# Reading an Interface: Nanobody Substitutions Against a Histidine Kinase

The surface covered here is a mixed patch on a histidine kinase from Methanothermobacter, possibly one domain of the full protein. Histidine kinases are signalling enzymes that use ATP to phosphorylate a histidine. A helical stretch supplies the target's Arg117, Ser118, Met121 and Arg125. Beside it, strand residues Leu135 to Ser139 offer backbone groups as well as side chains. Loops add greasy Leu107, Phe111 and Leu113, and acidic Asp132. The patch therefore presents both charges and hydrophobic surface.

Target sequence: MSMSMIHEKLYRSENLSDIDVRGYIEGLVRSIMFSYQKPDQRVDVRFDLDDVKLNIDTIMPLGLIINELVTNAFKYAFPNGDGELLVSLKRRGDNFVLRVADNGVGLPSDFSLDNLRSLGMLLVRNLTGQLDGTLEYTSGSGTEFQIEFSEIRYAERF

The binder is a nanobody, a single antibody domain whose loops CDR1, CDR2 and CDR3 typically do most of the recognition. Residue numbers simply count along each chain as shown.

Starting binder sequence: EVQLLESGGGLVQAGDSLRLSCAASGRTSGIYIMGWFRQAPGKEREFVAAITGDGKVRYYADSVKGRFTISRDNAKNTVYLQMNSLKPEDTAIYYCAATMEDPFLGVFYPSGYGYWGQGTQVTVSS

The two are predicted to dock like this:
Amino acid sequence: MSMSMIHEKLYRSENLSDIDVRGYIEGLVRSIMFSYQKPDQRVDVRFDLDDVKLNIDTIMPLGLIINELVTNAFKYAFPNGDGELLVSLKRRGDNFVLRVADNGVGLPSDFSLDNLRSLGMLLVRNLTGQLDGTLEYTSGSGTEFQIEFSEIRYAERF
Amino acid sequence: EVQLLESGGGLVQAGDSLRLSCAASGRTSGIYIMGWFRQAPGKEREFVAAITGDGKVRYYADSVKGRFTISRDNAKNTVYLQMNSLKPEDTAIYYCAATMEDPFLGVFYPSGYGYWGQGTQVTVSS
Repeated sequence: MSMSMIHEKLYRSENLSDIDVRGYIEGLVRSIMFSYQKPDQRVDVRFDLDDVKLNIDTIMPLGLIINELVTNAFKYAFPNGDGELLVSLKRRGDNFVLRVADNGVGLPSDFSLDNLRSLGMLLVRNLTGQLDGTLEYTSGSGTEFQIEFSEIRYAERF
Repeated sequence: EVQLLESGGGLVQAGDSLRLSCAASGRTSGIYIMGWFRQAPGKEREFVAAITGDGKVRYYADSVKGRFTISRDNAKNTVYLQMNSLKPEDTAIYYCAATMEDPFLGVFYPSGYGYWGQGTQVTVSS
């Protein structure tokens, strides 16, 4: 569902080099929420999104990162049902900073349950590398991912 | 066959800053992640921060996020922990640790690391 929304929204854009990211992120996250929120969950989703345009080569890995991080929050962060999820995209000079933060349970005391989460983290790290970005991962009484990246440019291939 | 040497500890006042260093020596080419743990009196060793060898991924405990910054100098095989806005509860022995393999989420746990320094004392008075 969320990946077909990525395709549909991106191909409905009339300028694939200049895509409106705010509407894209909000739609993606709300689709994930609709698909994964359990009947007994009440997760308050908050957005803090700059009015940013990015090309399709940047949005595709960005969307996959968001999909993985937000899906994990609904699956794992709120076992008792309630909580908050922040999704933020801010311009920082020539770069952009994605934040995905929850106030859920954070890391388990026994990391042997981490195989599925470890595969998701490998994907996020690889996609961050595709963006030539950096990742900060904070955990404790919640989880925060912060990814700083720049728009992908293929100037040599003109 | 990796040796880790911490430095930079000391006694400071609440609100002050300190910078810890961890120099790696020996067969350092295989180090995947270097990080910091701390142990307060009577407590278990707890995760503080870690950084990958290429510097692209950094990890933090939420108790130090925004106050502590981990960084590295690849030319010197040295990792730094910049500790700002220090609080009395930051008082502990700080240990440098390293692992030769990707520990994935084990990065947050002492069991994810095979090499340890001797520790450096940080004391923060009120």

In the starting model, CDR2 and the framework after it run along the target's strand. The backbones of Lys56, Arg58, Tyr60 and Asp62 hydrogen-bond to the strand's backbone, and Lys56 also forms a salt bridge with the target's Asp132. CDR3 covers the helix and loops: Asp102 pairs with the target's Arg125, while Phe104, Leu105, Phe108 and Tyr109 add further contacts.

All structures and binding effects described here are computed, not measured; they are plausible, but remain predictions.

## 1. F108M

The first design carries one CDR3 substitution, F108M. It is predicted to rank far lower than the starting binder, which stays the current lead. Phe108 rests against the target's Leu107, Tyr137 and Ser139. With methionine, the model reaches no reliable placement, so new contacts cannot be read. One inference is that the patch favors an aromatic ring over a flexible, non-aromatic chain.

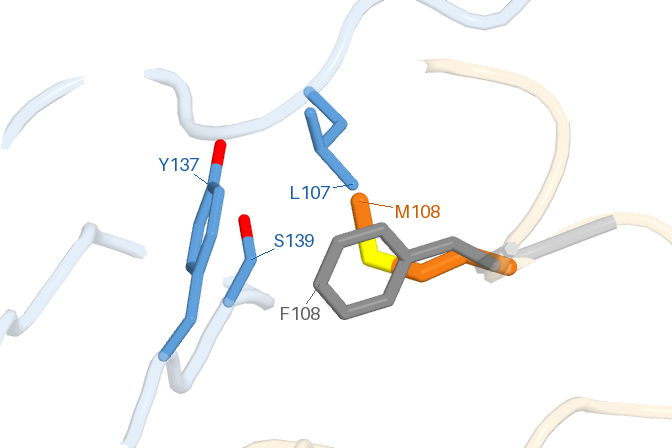
F108M laid onto the earlier pose, with the old side chain gray, the new one orange, and the target's Leu107, Tyr137 and Ser139 blue. Here and below, any dashes link polar atoms that lie close in one sampled model; only those that persist from model to model count as bonds in the text.

## 2. Y32I and F108M

This design combines Y32I, in CDR1, with F108M, in CDR3. It ranks far lower in the predictions, and the lead is unchanged. Tyr32 makes only marginal contact with the target's Arg125, whereas Phe108 has the three neighbors already described. Neither new residue is placed dependably. F108M alone gives a similarly large drop, so the effect of Y32I cannot be separated out.

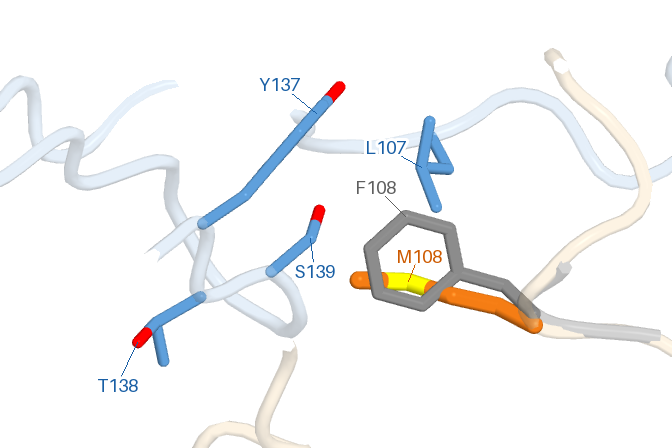
F108M laid onto the earlier pose, near the target's Leu107, Tyr137, Thr138 and Ser139.

## 3. G106M and S111F

Two CDR3 substitutions arrive together, G106M and S111F. The design is predicted to rank far lower, so the starting binder remains the current lead. Gly106 and Ser111 both lie at the margin of the target's Phe111, with little contact to lose. The model does not settle on a pose for either replacement. Two bulkier side chains may be hard to accommodate here, but the contacts do not establish that, or show which one matters more.

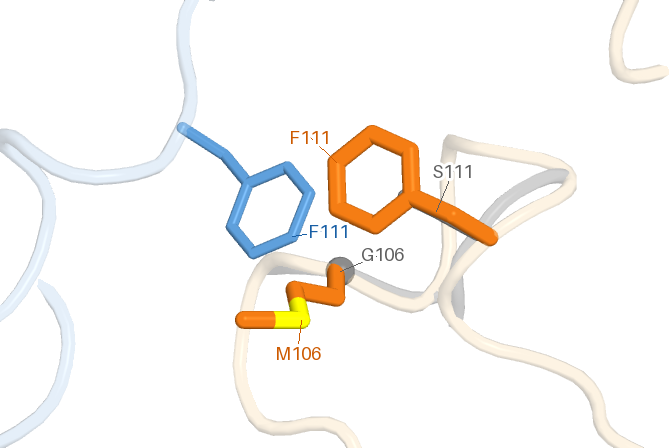
G106M and S111F laid onto the earlier pose, beside the target's Phe111.

## 4. L105E

Here a single CDR3 substitution, L105E, replaces a greasy side chain with an acidic one. The design ranks higher in the predictions and becomes the current lead. Leu105 packs against the target's Leu107, Arg117 and Tyr137. Glu105 instead forms a salt bridge with Arg117, hydrogen-bonds to Tyr137 and touches Phe111. The likely reason is charge: a negative side chain suits a neighboring arginine better than a neutral one.

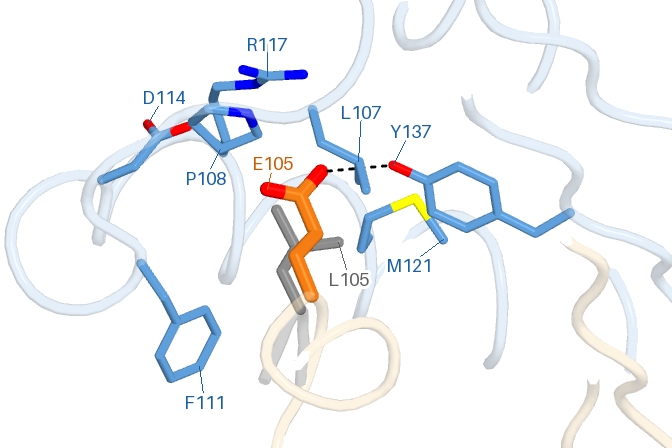
L105E, with the target's Leu107, Pro108, Phe111, Asp114, Arg117, Met121 and Tyr137.

## 5. K56Y

With L105E retained, this design adds K56Y in CDR2. It ranks lower in the predictions, and the current lead is kept. Lys56 forms a salt bridge with the target's Asp132, while its backbone hydrogen-bonds to Leu135. Tyr56 keeps the backbone bond but loses the salt bridge. A new contact between Glu105 and the target's Leu107 does not offset the change. Loss of positive charge beside an aspartate is a reasonable explanation.

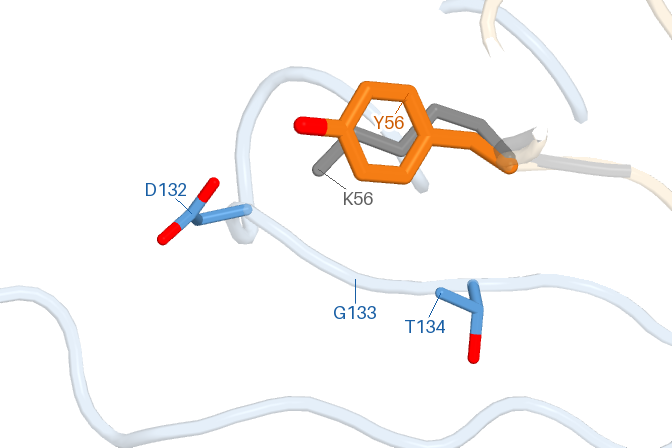
K56Y, with the target's Asp132, Gly133 and Thr134.

## 6. F104Y and G106E

Two neighboring CDR3 positions change, through F104Y and G106E. The design is predicted to rank higher, and both substitutions join L105E in the current lead. Tyr104 still packs against the target's Ser118, as Phe104 does. Glu106 has no lasting contact, where Gly106 only grazes Phe111. Glu105 gains contact with Leu107. That gain may contribute, but the contacts explain the improvement only in part, and the pair cannot be credited residue by residue.

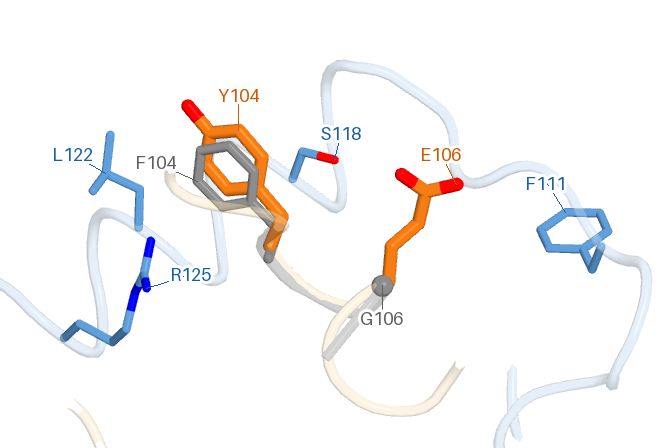
F104Y and G106E, with the target's Phe111, Ser118, Leu122 and Arg125.

## 7. K56G and E105L

This design joins K56G, in CDR2, to E105L, which restores the starting leucine in CDR3. It ranks far lower in the predictions, leaving the lead as it was. Gly56 preserves the backbone hydrogen bond to the target's Leu135 but not the salt bridge with Asp132. Leu105 still packs on Arg117 and Tyr137, yet loses the salt bridge and hydrogen bond that Glu105 makes to them. The likely cost is the removal of two charged partners at once.

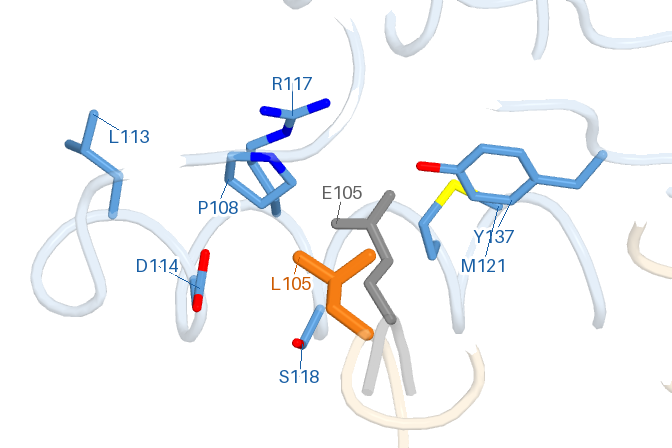
E105L, with the target's Pro108, Leu113, Asp114, Arg117, Ser118, Met121 and Tyr137.

## 8. E105D and Y109L

Two CDR3 substitutions are paired, E105D and Y109L. The result is predicted to rank far lower, and the current lead stands. Asp105 keeps the salt bridge with the target's Arg117 and contact with Leu113, but loses Leu107, Met121 and Tyr137. Leu109 loses the hydrogen bond that Tyr109's side chain makes to the backbone of Pro108. Aspartate's shorter side chain and leucine's lack of a polar group fit these losses, though their shares are unknown.

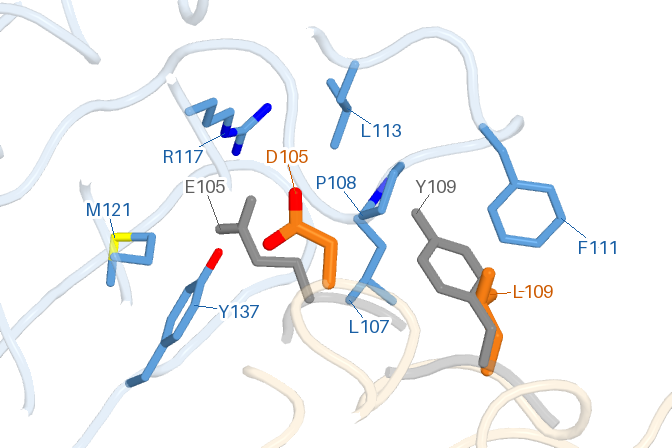
E105D and Y109L, with the target's Leu107, Pro108, Phe111, Leu113, Arg117, Met121 and Tyr137.

## 9. R58K and S111D

R58K, in CDR2, comes with S111D, in CDR3. This design ranks lower in the predictions and does not replace the lead. Arg58 packs on the target's Glu136 and forms a salt bridge with it. Lys58 does neither, despite its positive charge, though the backbone bonds to Leu135 and Tyr137 survive. Position 111 has no steady target contact before or after. Elsewhere, Lys65 loses its salt bridge with Glu144, and Glu105 loses Leu113. The lost ionic contacts are a plausible cause.

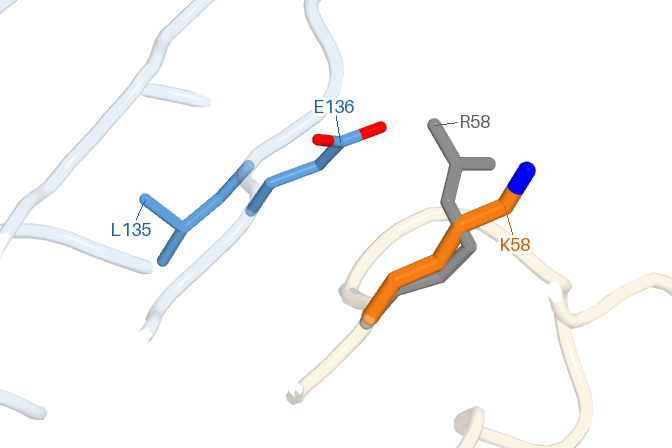
R58K, with the target's Leu135 and Glu136.

## 10. V57Y and Y109V

This design places V57Y in CDR2 alongside Y109V in CDR3. It is predicted to rank far lower, so the current lead persists. Tyr57 actually gains contacts: it packs on the target's Thr128 as well as Arg125 and Leu135, and hydrogen-bonds to the backbone of Arg125. Val109, however, loses the bond to Pro108, and Glu105 loses its contacts with Leu107 and Leu113 and its hydrogen bond to Tyr137. Local gains apparently do not compensate for losses across CDR3.

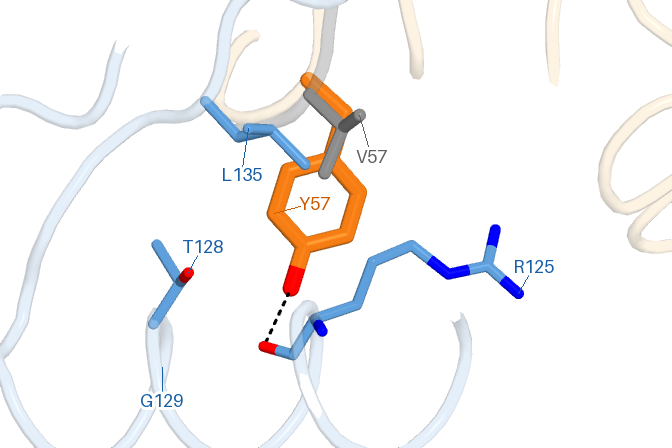
V57Y, with the target's Arg125, Thr128, Gly129 and Leu135.

## 11. K56R and S111E

Next come K56R, in CDR2, and S111E, in CDR3. The design ranks higher in the predictions, and both substitutions enter the current lead. Arg56 retains the salt bridge with the target's Asp132 and the backbone bond to Leu135. It adds packing on Gly129 and a side-chain hydrogen bond to the backbone of Gly133. Glu111 has no steady target contact. Arginine's larger polar group may explain the added contacts, although the two substitutions are not tested separately.

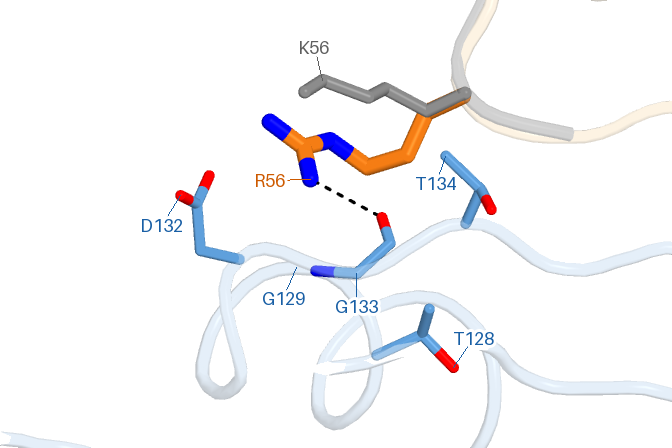
K56R, with the target's Thr128, Gly129, Asp132, Gly133 and Thr134.

## 12. R58H and F108M

R58H, in CDR2, is combined with F108M, in CDR3. The predicted rank is far lower, and the current lead carries on unchanged. Arg58 bridges to the target's Glu136, while Phe108 packs on Leu107, Tyr137 and Ser139. The model gives no trustworthy position for either replacement. Since F108M alone has already brought a large drop, this design cannot reveal how much R58H contributes.

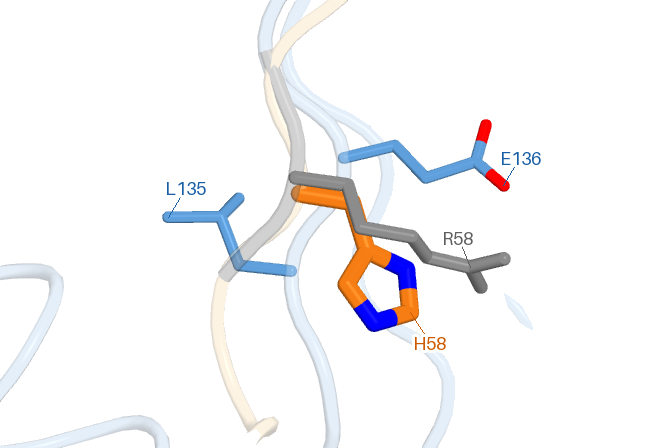
R58H, with the target's Leu135 and Glu136.

## 13. Y59W and Y104F

One aromatic residue replaces another at two positions, through Y59W in CDR2 and Y104F in CDR3. The design ranks far lower in the predictions, and the lead is retained. Trp59 still packs on the target's Tyr137. Phe104 keeps Ser118 but loses Leu113, while Glu105 no longer packs on Arg117 and Glu106 leaves Leu113. These modest losses do not fully explain so large a fall, nor do they identify the more damaging substitution.

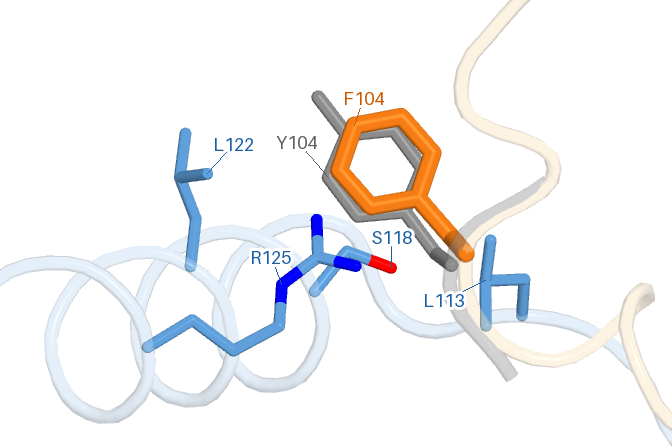
Y104F, with the target's Leu113, Ser118, Leu122 and Arg125.

## 14. E106K and F108I

This design brings together E106K and F108I, both in CDR3. It is predicted to rank far lower, and the current lead holds. Lys106 moves from the target's Leu113 to Phe111. Ile108 keeps only faint contact with Leu107, Tyr137 and Ser139. New polar contacts appear elsewhere, including Lys65 with Glu144, but Arg58 and Asp62 lose some of theirs. The weakened packing at 108 again fits a preference for an aromatic ring, though E106K may also matter.

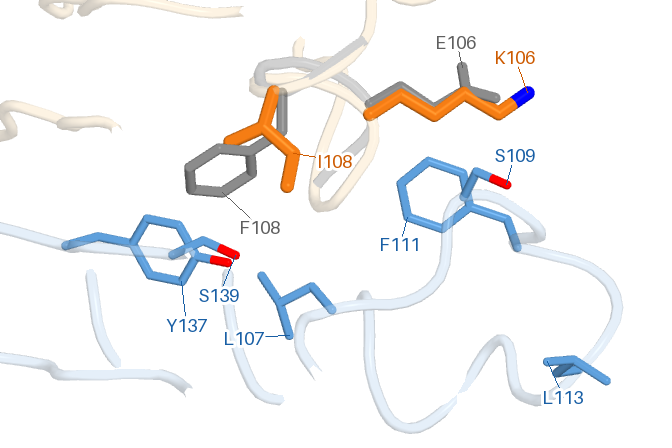
E106K and F108I, with the target's Leu107, Ser109, Phe111, Leu113, Tyr137 and Ser139.

## 15. R56S and Y59T

Two CDR2 substitutions, R56S and Y59T, make up this design. It ranks far lower in the predictions, and the lead does not change. Arg56 contacts the target's Gly129, Asp132, Gly133 and Leu135, while Tyr59 packs on Tyr137. Neither replacement has a dependable modelled position. Serine lacks arginine's charge and threonine lacks tyrosine's ring, so both losses are plausible causes that this pair cannot separate.

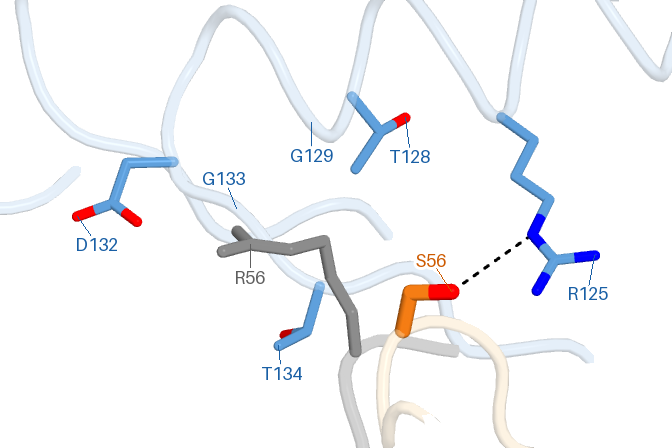
R56S, with the target's Arg125, Thr128, Gly129, Asp132, Gly133 and Thr134.

## The best design and its lessons

The overall best is the design from section 11, which carries K56R, F104Y, L105E, G106E and S111E. It is predicted to rank far higher than the starting binder.

Final binder sequence: EVQLLESGGGLVQAGDSLRLSCAASGRTSGIYIMGWFRQAPGKEREFVAAITGDGRVRYYADSVKGRFTISRDNAKNTVYLQMNSLKPEDTAIYYCAATMEDPYEEVFYPEGYGYWGQGTQVTVSS

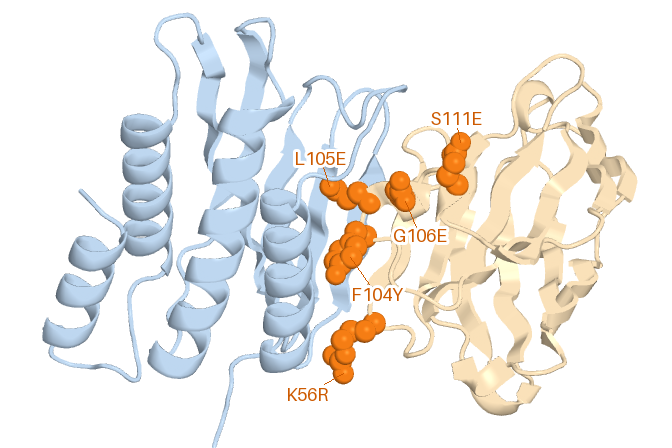
The whole final complex, with the target pale blue, the binder pale orange, and the side chains that differ from the start shown as orange spheres.

For this target, the predictions favor matching charge on both sides of the patch. Position 105 wants an acidic side chain with glutamate's length: glutamate outranks leucine when tested alone, while aspartate falls far behind in a pair. Position 56 wants a positive charge facing the target's Asp132. Tyrosine ranks lower there by itself, glycine and serine do so in pairs, and arginine's advantage over lysine comes with S111E alongside. At 58, arginine reaches Glu136; lysine and histidine rank lower, but only in combinations.

Position 108 wants phenylalanine against Leu107, Tyr137 and Ser139. Methionine fails to match it even alone, and isoleucine fares poorly in a pair. Tyrosine is the safer choice at 59, 104 and 109, with less certainty, because every alternative there is tested alongside another change. The same caution covers valine at 57 and glutamate at 106. Glutamate at 111 belongs to the best design, but its contacts reveal no clear role.

The strand also wants the backbone pairing supplied by positions 56, 58, 60 and 62. That pairing alone is not enough, since designs that keep it at 56 or 58 still rank lower after losing side-chain contacts. What to avoid, then, is removing charge opposite Asp132 or Arg117, replacing the ring at 108, or counting a new local contact as a gain without checking the rest of the interface.